# Mutational analysis of a nanobody designed against an FMN-dependent dehydrogenase

The starting design was a 117-residue nanobody (VHH) that lay against a strand and nearby loops of its target, an FMN-dependent dehydrogenase, using both its framework and its complementarity-determining regions (CDRs). All structures and binding changes described here were computed by a model, not measured.

Target sequence: MPSFRVIVSVGRLRPGVAAQSVETAAAEAAAELTVVEATGVDAVAGEARLTVRFLADGAEEALRIAEHTVAGVQRCAEVGRWQLTERVGGRWFRRA

Starting design: EVQLVESGGGLVQTGGSLRLSCTASGSISGFKFMGWYRQVPGTQYELVAGILPGDRLVYEDSVKGRFTISRDNAKNTLYLQMNSLKPEDTGMYYCAGQIYSSRKQSWGQGTQVTVSS

Residues are numbered sequentially along each chain, not by an antibody scheme. In the binder's framework, Tyr37 hydrogen-bonded to the backbone of target Val36, while Leu47 rested against target Glu37 and shared a backbone hydrogen bond with it. Binder Phe33, Leu52 and Val58 covered a hydrophobic patch formed by target Val35 and Leu55. Salt bridges joined binder Arg56, Asp61 and Arg103 to target Asp57, Arg87 and Glu32, respectively.

Every mutation was in the binder. Each variant was built from, and compared with, the best design so far, termed the incumbent.

## 1. Leu52Pro

Leu52 in CDR2, which packed against target Val35 and Leu55, was changed to proline. Predicted binding was much weaker, and the variant was discarded. No reliable complex emerged, but proline may have distorted the loop by restricting its backbone.

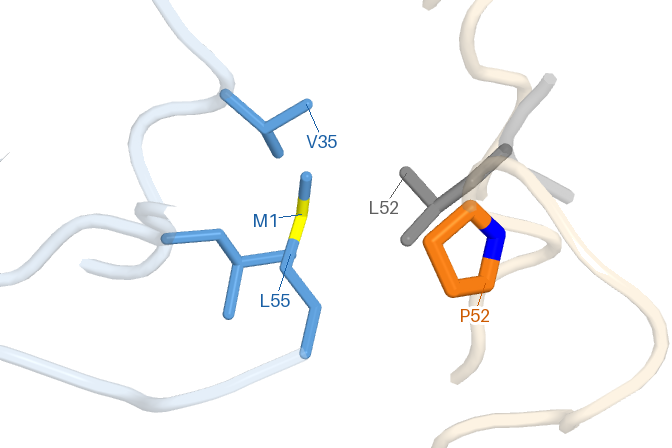
Close-up of Leu52Pro, with the old side chain in gray, the new one in orange and target Met1, Val35 and Leu55 in blue. Throughout, dashed lines are the polar contacts of just the one model drawn; only those that persist from model to model count as bonds in the text.

## 2. Phe33Tyr, Arg103His and Gln105Lys

This variant combined Phe33Tyr in CDR1 with Arg103His and Gln105Lys in CDR3. Phe33 had rested on target Val35, Arg103 had paired with target Glu32, and Gln105 had no persistent partner. The variant scored far below the incumbent and could not be placed with confidence. Mostly neutral histidine would be a poor substitute in a salt bridge, although no single mutation could be blamed.

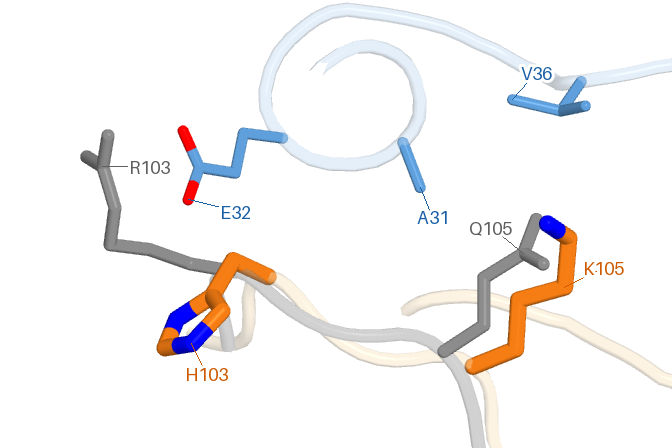
Arg103His and Gln105Lys are shown with target Ala31, Glu32 and Val36.

## 3. Arg103Tyr

Arg103, the salt-bridge partner of Glu32 in a target helix, became tyrosine. The mutation was predicted to impair binding. Tyrosine only grazed target Glu28, Ala31 and Glu32. Elsewhere, binder Leu52 lost its contact with target Leu55, and binder Asp61 its salt bridge to target Arg87. The charge pair at position 103 may therefore have helped to seat the whole nanobody.

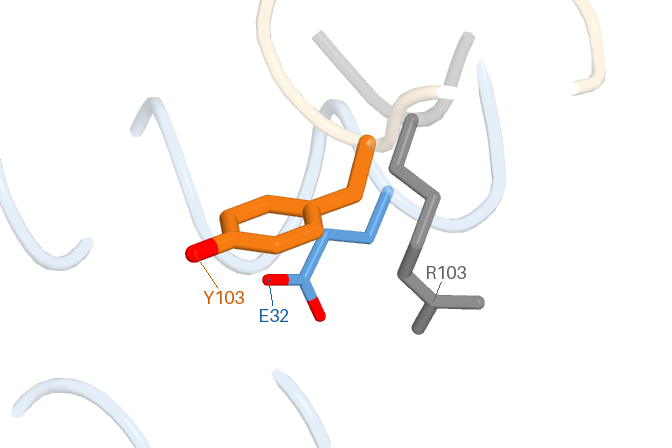
Arg103Tyr is shown beside target Glu32.

## 4. Arg56Tyr

Tyrosine replaced Arg56 in CDR2, which formed a salt bridge with Asp57 in a target loop. Predicted affinity was far lower. The model settled on no dependable binding arrangement, plausibly because a neutral ring could not replace the attraction between arginine and aspartate.

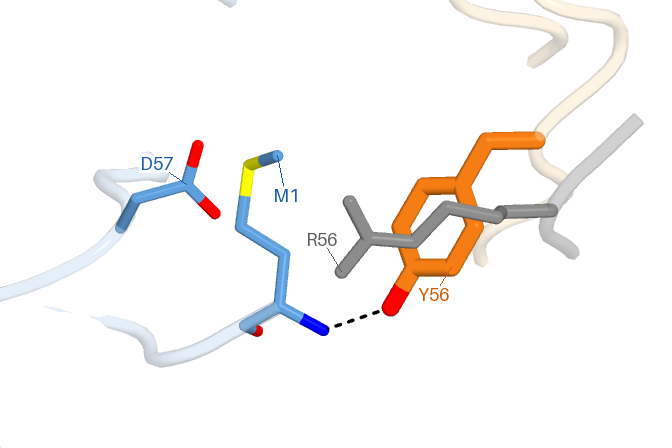
Arg56Tyr is shown with target Met1 and Asp57.

## 5. Val58Ala

Val58 in CDR2, which lay against target Leu55, was shortened to alanine. Predicted binding was essentially unchanged, and the starting design remained the incumbent. Alanine scarcely reached target Leu55, suggesting that the valine's packing contributed little.

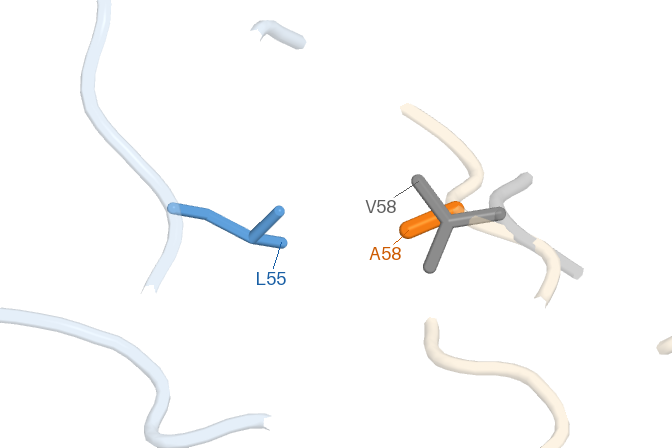
Val58Ala is shown beside target Leu55.

## 6. Gly30Asn, Arg56Lys and Val58Leu

Gly30Asn, Arg56Lys and Val58Leu were introduced together. Gly30 in CDR1 had no regular target contact, whereas Arg56 paired with target Asp57 and Val58 touched target Leu55. Predicted binding was greatly reduced, and the complex was too uncertain to interpret. Lysine retained the charge but lacked arginine's reach and forked hydrogen-bonding group. That may have mattered, though either accompanying mutation could also have been responsible.

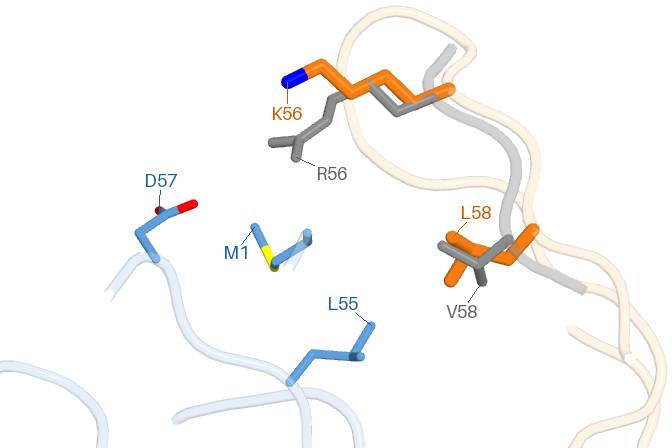
Arg56Lys and Val58Leu are shown with target Met1, Leu55 and Asp57.

## 7. Arg56Gln

Arg56, the partner of target Asp57, was mutated to glutamine. This variant scored below the incumbent. Its position on the target was unresolved, but since glutamine can donate hydrogen bonds and carries no charge, the result suggested that polarity alone was insufficient here.

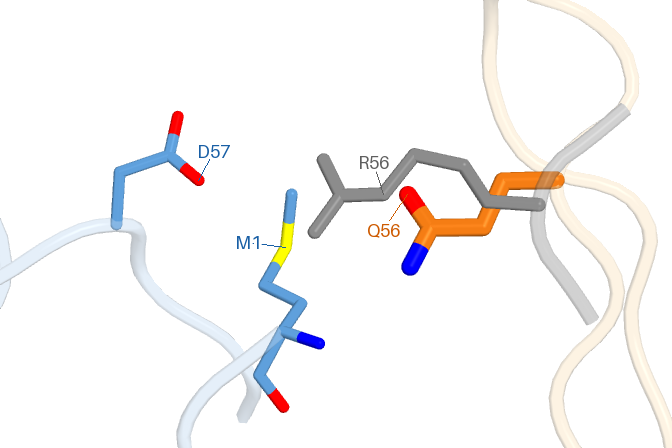
Arg56Gln is shown with target Met1 and Asp57.

## 8. Ser29Thr

Ser29 in CDR1, which made no lasting contact with the target, became threonine. The variant scored about level with the incumbent and was not retained. Threonine also stayed clear of the target, so its extra methyl group probably had nothing to engage.

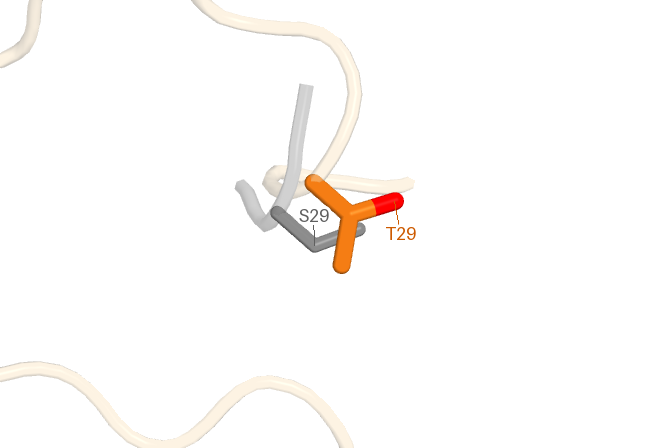
Ser29Thr is shown with no target residue near enough to be drawn.

## 9. Leu52Val

Valine replaced Leu52, which contacted target Val35 and Leu55. Predicted binding was stronger, and this variant became the incumbent. Val52 packed against target Met1 in place of the leucine's partners. A compact, β-branched side chain may have fitted better beside the target's N terminus, without the backbone restriction imposed by proline.

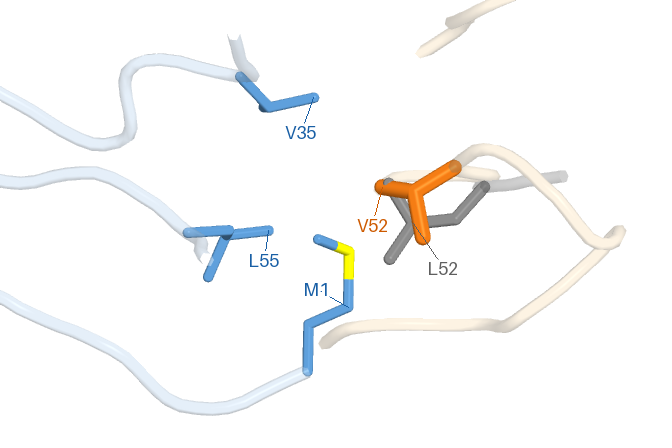
Leu52Val is shown with target Met1, Val35 and Leu55.

## 10. Val58Ile

In the new incumbent, Val58, still against target Leu55, was extended to isoleucine. Predicted affinity was much lower, and the mutation was dropped. With no trustworthy complex to inspect, contacts could not explain so large an effect from one added carbon.

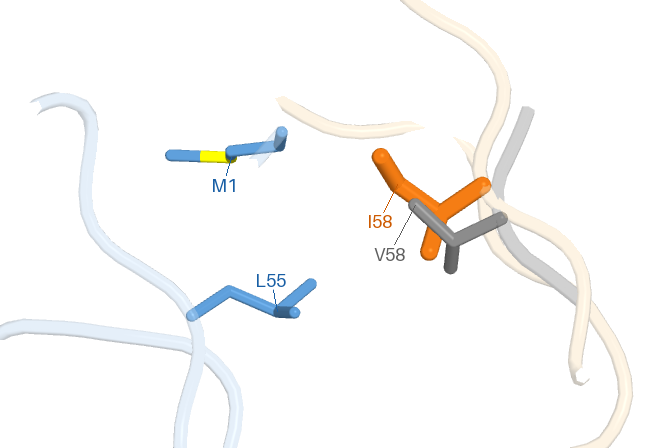
Val58Ile is shown with target Met1 and Leu55.

## 11. Phe33Trp

Phe33, which lay on Val35 in a target loop, was enlarged to tryptophan. The mutation was predicted to improve binding and was carried forward with Val52. Trp33 kept the same partner, and its broader ring probably covered the hydrophobic valine more fully. The gain came despite a loss of packing between binder Arg103 and target Glu32.

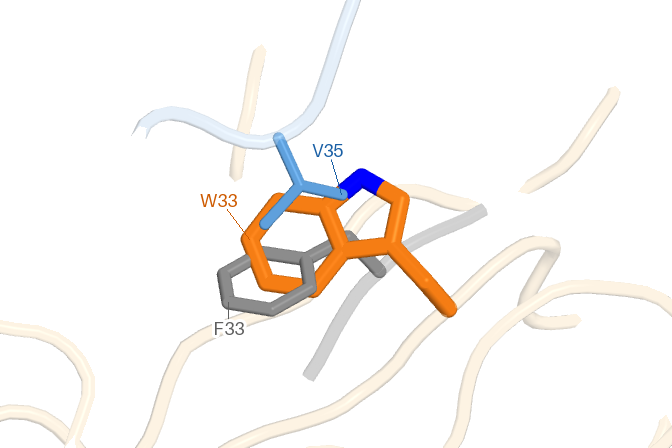
Phe33Trp is shown beside target Val35.

## 12. Val58Trp

Tryptophan was substituted for Val58, the neighbor of target Leu55. Predicted binding showed no clear change, so the incumbent stood. Trp58 spanned target Glu37 and Leu55, and binder Val52 also gained contact with target Leu55. The site appeared to have room for a large ring, but the added contacts brought no evident benefit.

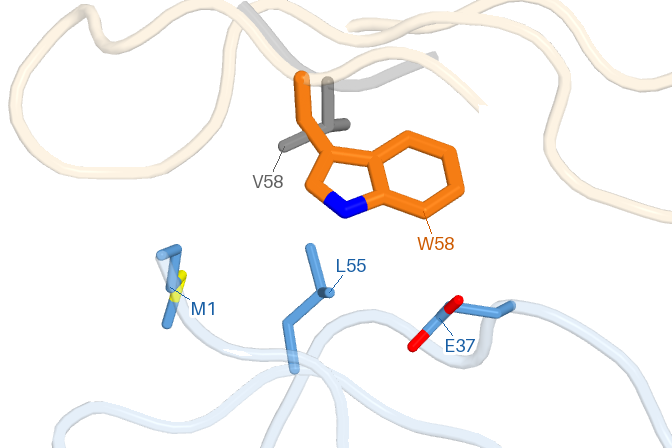
Val58Trp is shown with target Met1, Glu37 and Leu55.

## 13. Val52Leu

Val52, which rested against target Met1, was returned to leucine, now in the presence of Trp33. The reversion scored below the incumbent. Leucine reached both Met1 and Leu55 of the target, but binder Arg56 no longer packed against Met1. The longer side chain may have disturbed this corner of the interface, consistent with the earlier preference for valine.

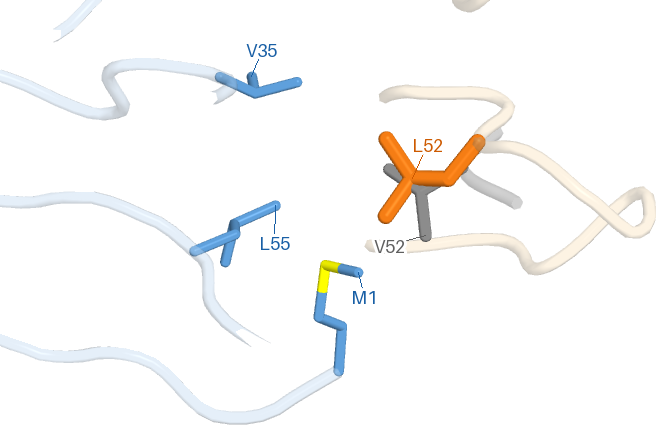
Val52Leu is shown with target Met1, Val35 and Leu55.

## 14. Pro53Gln

Pro53 in CDR2, which only brushed target Met1, became glutamine. Predicted binding was reduced. Glutamine made merely glancing contact with target Met1 and Asp57. Proline's value may have lain in shaping the loop that presented binder Val52 and Arg56.

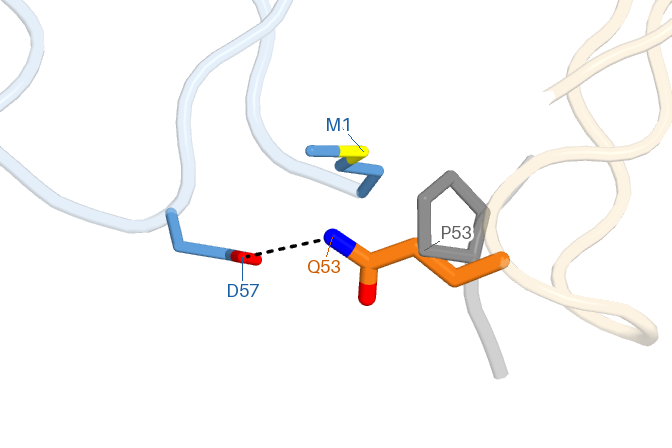
Pro53Gln is shown with target Met1 and Asp57.

## 15. Gly30Asn, Trp33Phe and Ile99Thr

This variant combined Gly30Asn, the reversion Trp33Phe and the CDR3 mutation Ile99Thr. Of the residues replaced, only Trp33 had a consistent partner, target Val35. Predicted affinity was lower than the incumbent's. Phe33 still met target Val35, Asn30 and Thr99 formed no stable contacts, and binder framework residue Gln44 lost its packing against target Glu23. The smaller ring was a plausible cause, given variant 11, but its effect was not isolated here.

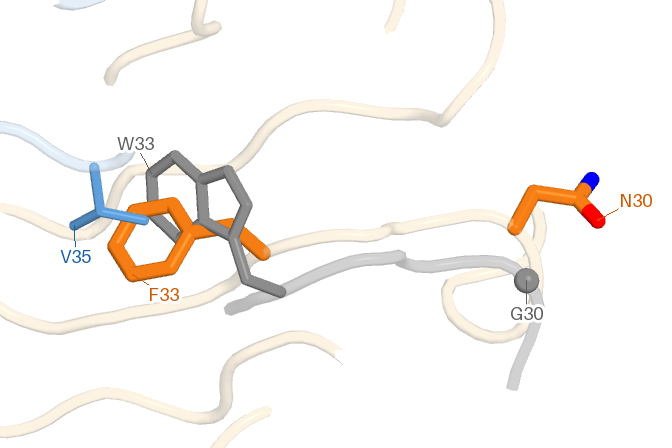
Trp33Phe and Gly30Asn are shown with target Val35.

## 16. Arg56His, Val58Thr and Gln105Asn

Arg56His, Val58Thr and Gln105Asn were made together. In the incumbent, Arg56 lay against target Met1 and paired with target Asp57, Val58 contacted target Leu55, and Gln105 skimmed target Ala31 and Thr34. The combination was predicted to impair binding severely, and it yielded no reliable complex. Loss of the salt bridge would fit the other results at position 56, although the remaining mutations may have contributed.

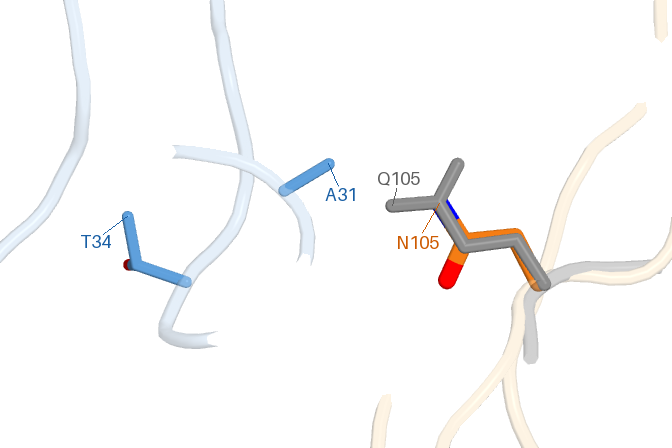
Gln105Asn is shown with target Ala31 and Thr34, with the variant superimposed on the earlier design's pose.

## 17. Val58Trp, Gln98Lys and Ile99Thr

Val58Trp was combined with Gln98Lys and Ile99Thr in CDR3. Val58 had touched target Leu55, while neither Gln98 nor Ile99 had engaged the target consistently. The variant scored above the incumbent and replaced it.

Trp58 again lay across target Glu37 and Leu55, Lys98 packed against target Glu32, and Thr99 had no regular partner. Binder Val52 also gained contact with target Val35. Because Val58Trp alone had made no clear difference to the same incumbent, the gain probably required at least one CDR3 mutation. A positive charge near acidic Glu32 was a plausible contributor, although Lys98 formed no salt bridge and was never tested alone.

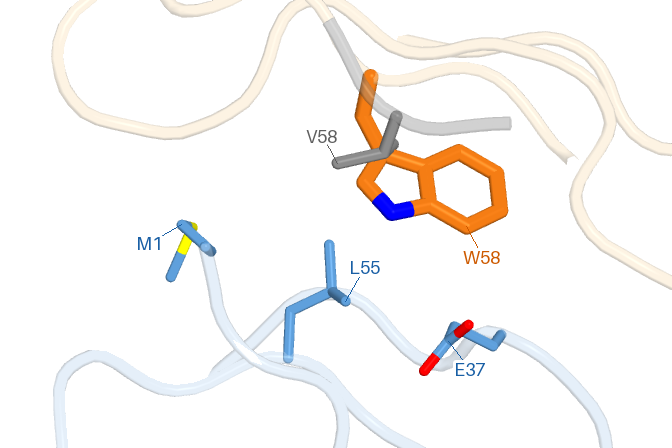
Val58Trp is shown with target Met1, Glu37 and Leu55.

## 18. Pro53Phe

Phenylalanine replaced Pro53, which lightly touched target Met1 and Val35. Predicted binding was weaker, and proline was retained. Phe53 packed against both target residues, but binder Val52 lost its contact with Met1. Since polar glutamine and hydrophobic phenylalanine both scored below proline, loss of loop rigidity was a possible common cause, perhaps compounded here by competition with Val52.

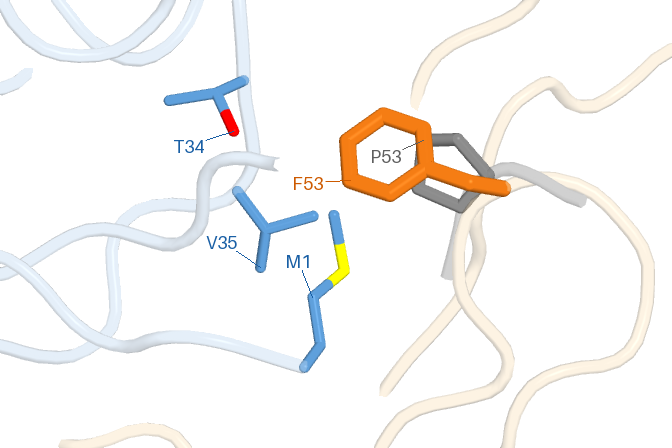
Pro53Phe is shown with target Met1, Thr34 and Val35.

## Final design

The best design overall was variant 17, which carried Phe33Trp, Leu52Val, Val58Trp, Gln98Lys and Ile99Thr. Its predicted binding was far stronger than that of the starting design, and its interface was modelled with confidence.

Final sequence: EVQLVESGGGLVQTGGSLRLSCTASGSISGFKWMGWYRQVPGTQYELVAGIVPGDRLWYEDSVKGRFTISRDNAKNTLYLQMNSLKPEDTGMYYCAGKTYSSRKQSWGQGTQVTVSS

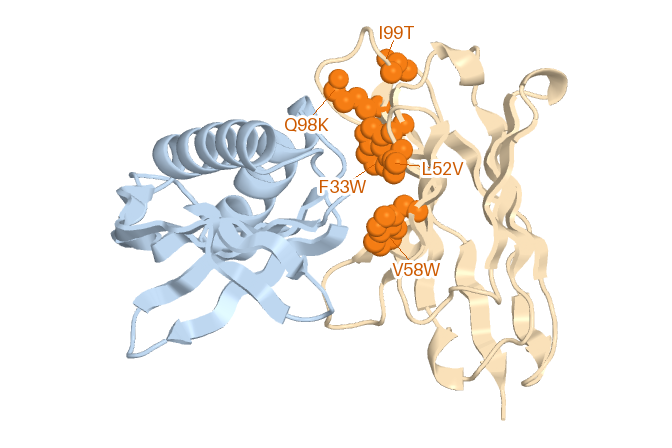
The whole final complex is shown with the target in pale blue, the binder in pale orange and side chains that differ from the start as orange spheres.

## What the predictions favored

The favored interface combined backbone hydrogen bonding, hydrophobic cover and complementary charges. Binder Tyr37 and Leu47 bonded to the backbone of target Val36 and Glu37, and binder Asp61 paired with target Arg87. These framework residues were never mutated, so their importance remained untested.

Over target Met1, Val35 and Leu55, the predictions favored a broad aromatic side chain at binder position 33, where tryptophan scored above phenylalanine, and a compact hydrophobic one at 52, where valine scored above leucine and proline fared worst. Proline was instead preferred at 53, despite making little contact. Position 58 followed no simple size rule: alanine and tryptophan were tolerated, whereas isoleucine was strongly disfavored.

Opposite the target's acidic residues, the predictions favored arginine at binder position 56 for Asp57 and at 103 for Glu32, possibly supported by lysine at 98. Every variant that replaced either arginine scored below its incumbent. The predictions thus argued against removing those salt bridges, placing proline at 52, or trading Val52 and Pro53 for larger side chains, even ones that touched more of the target.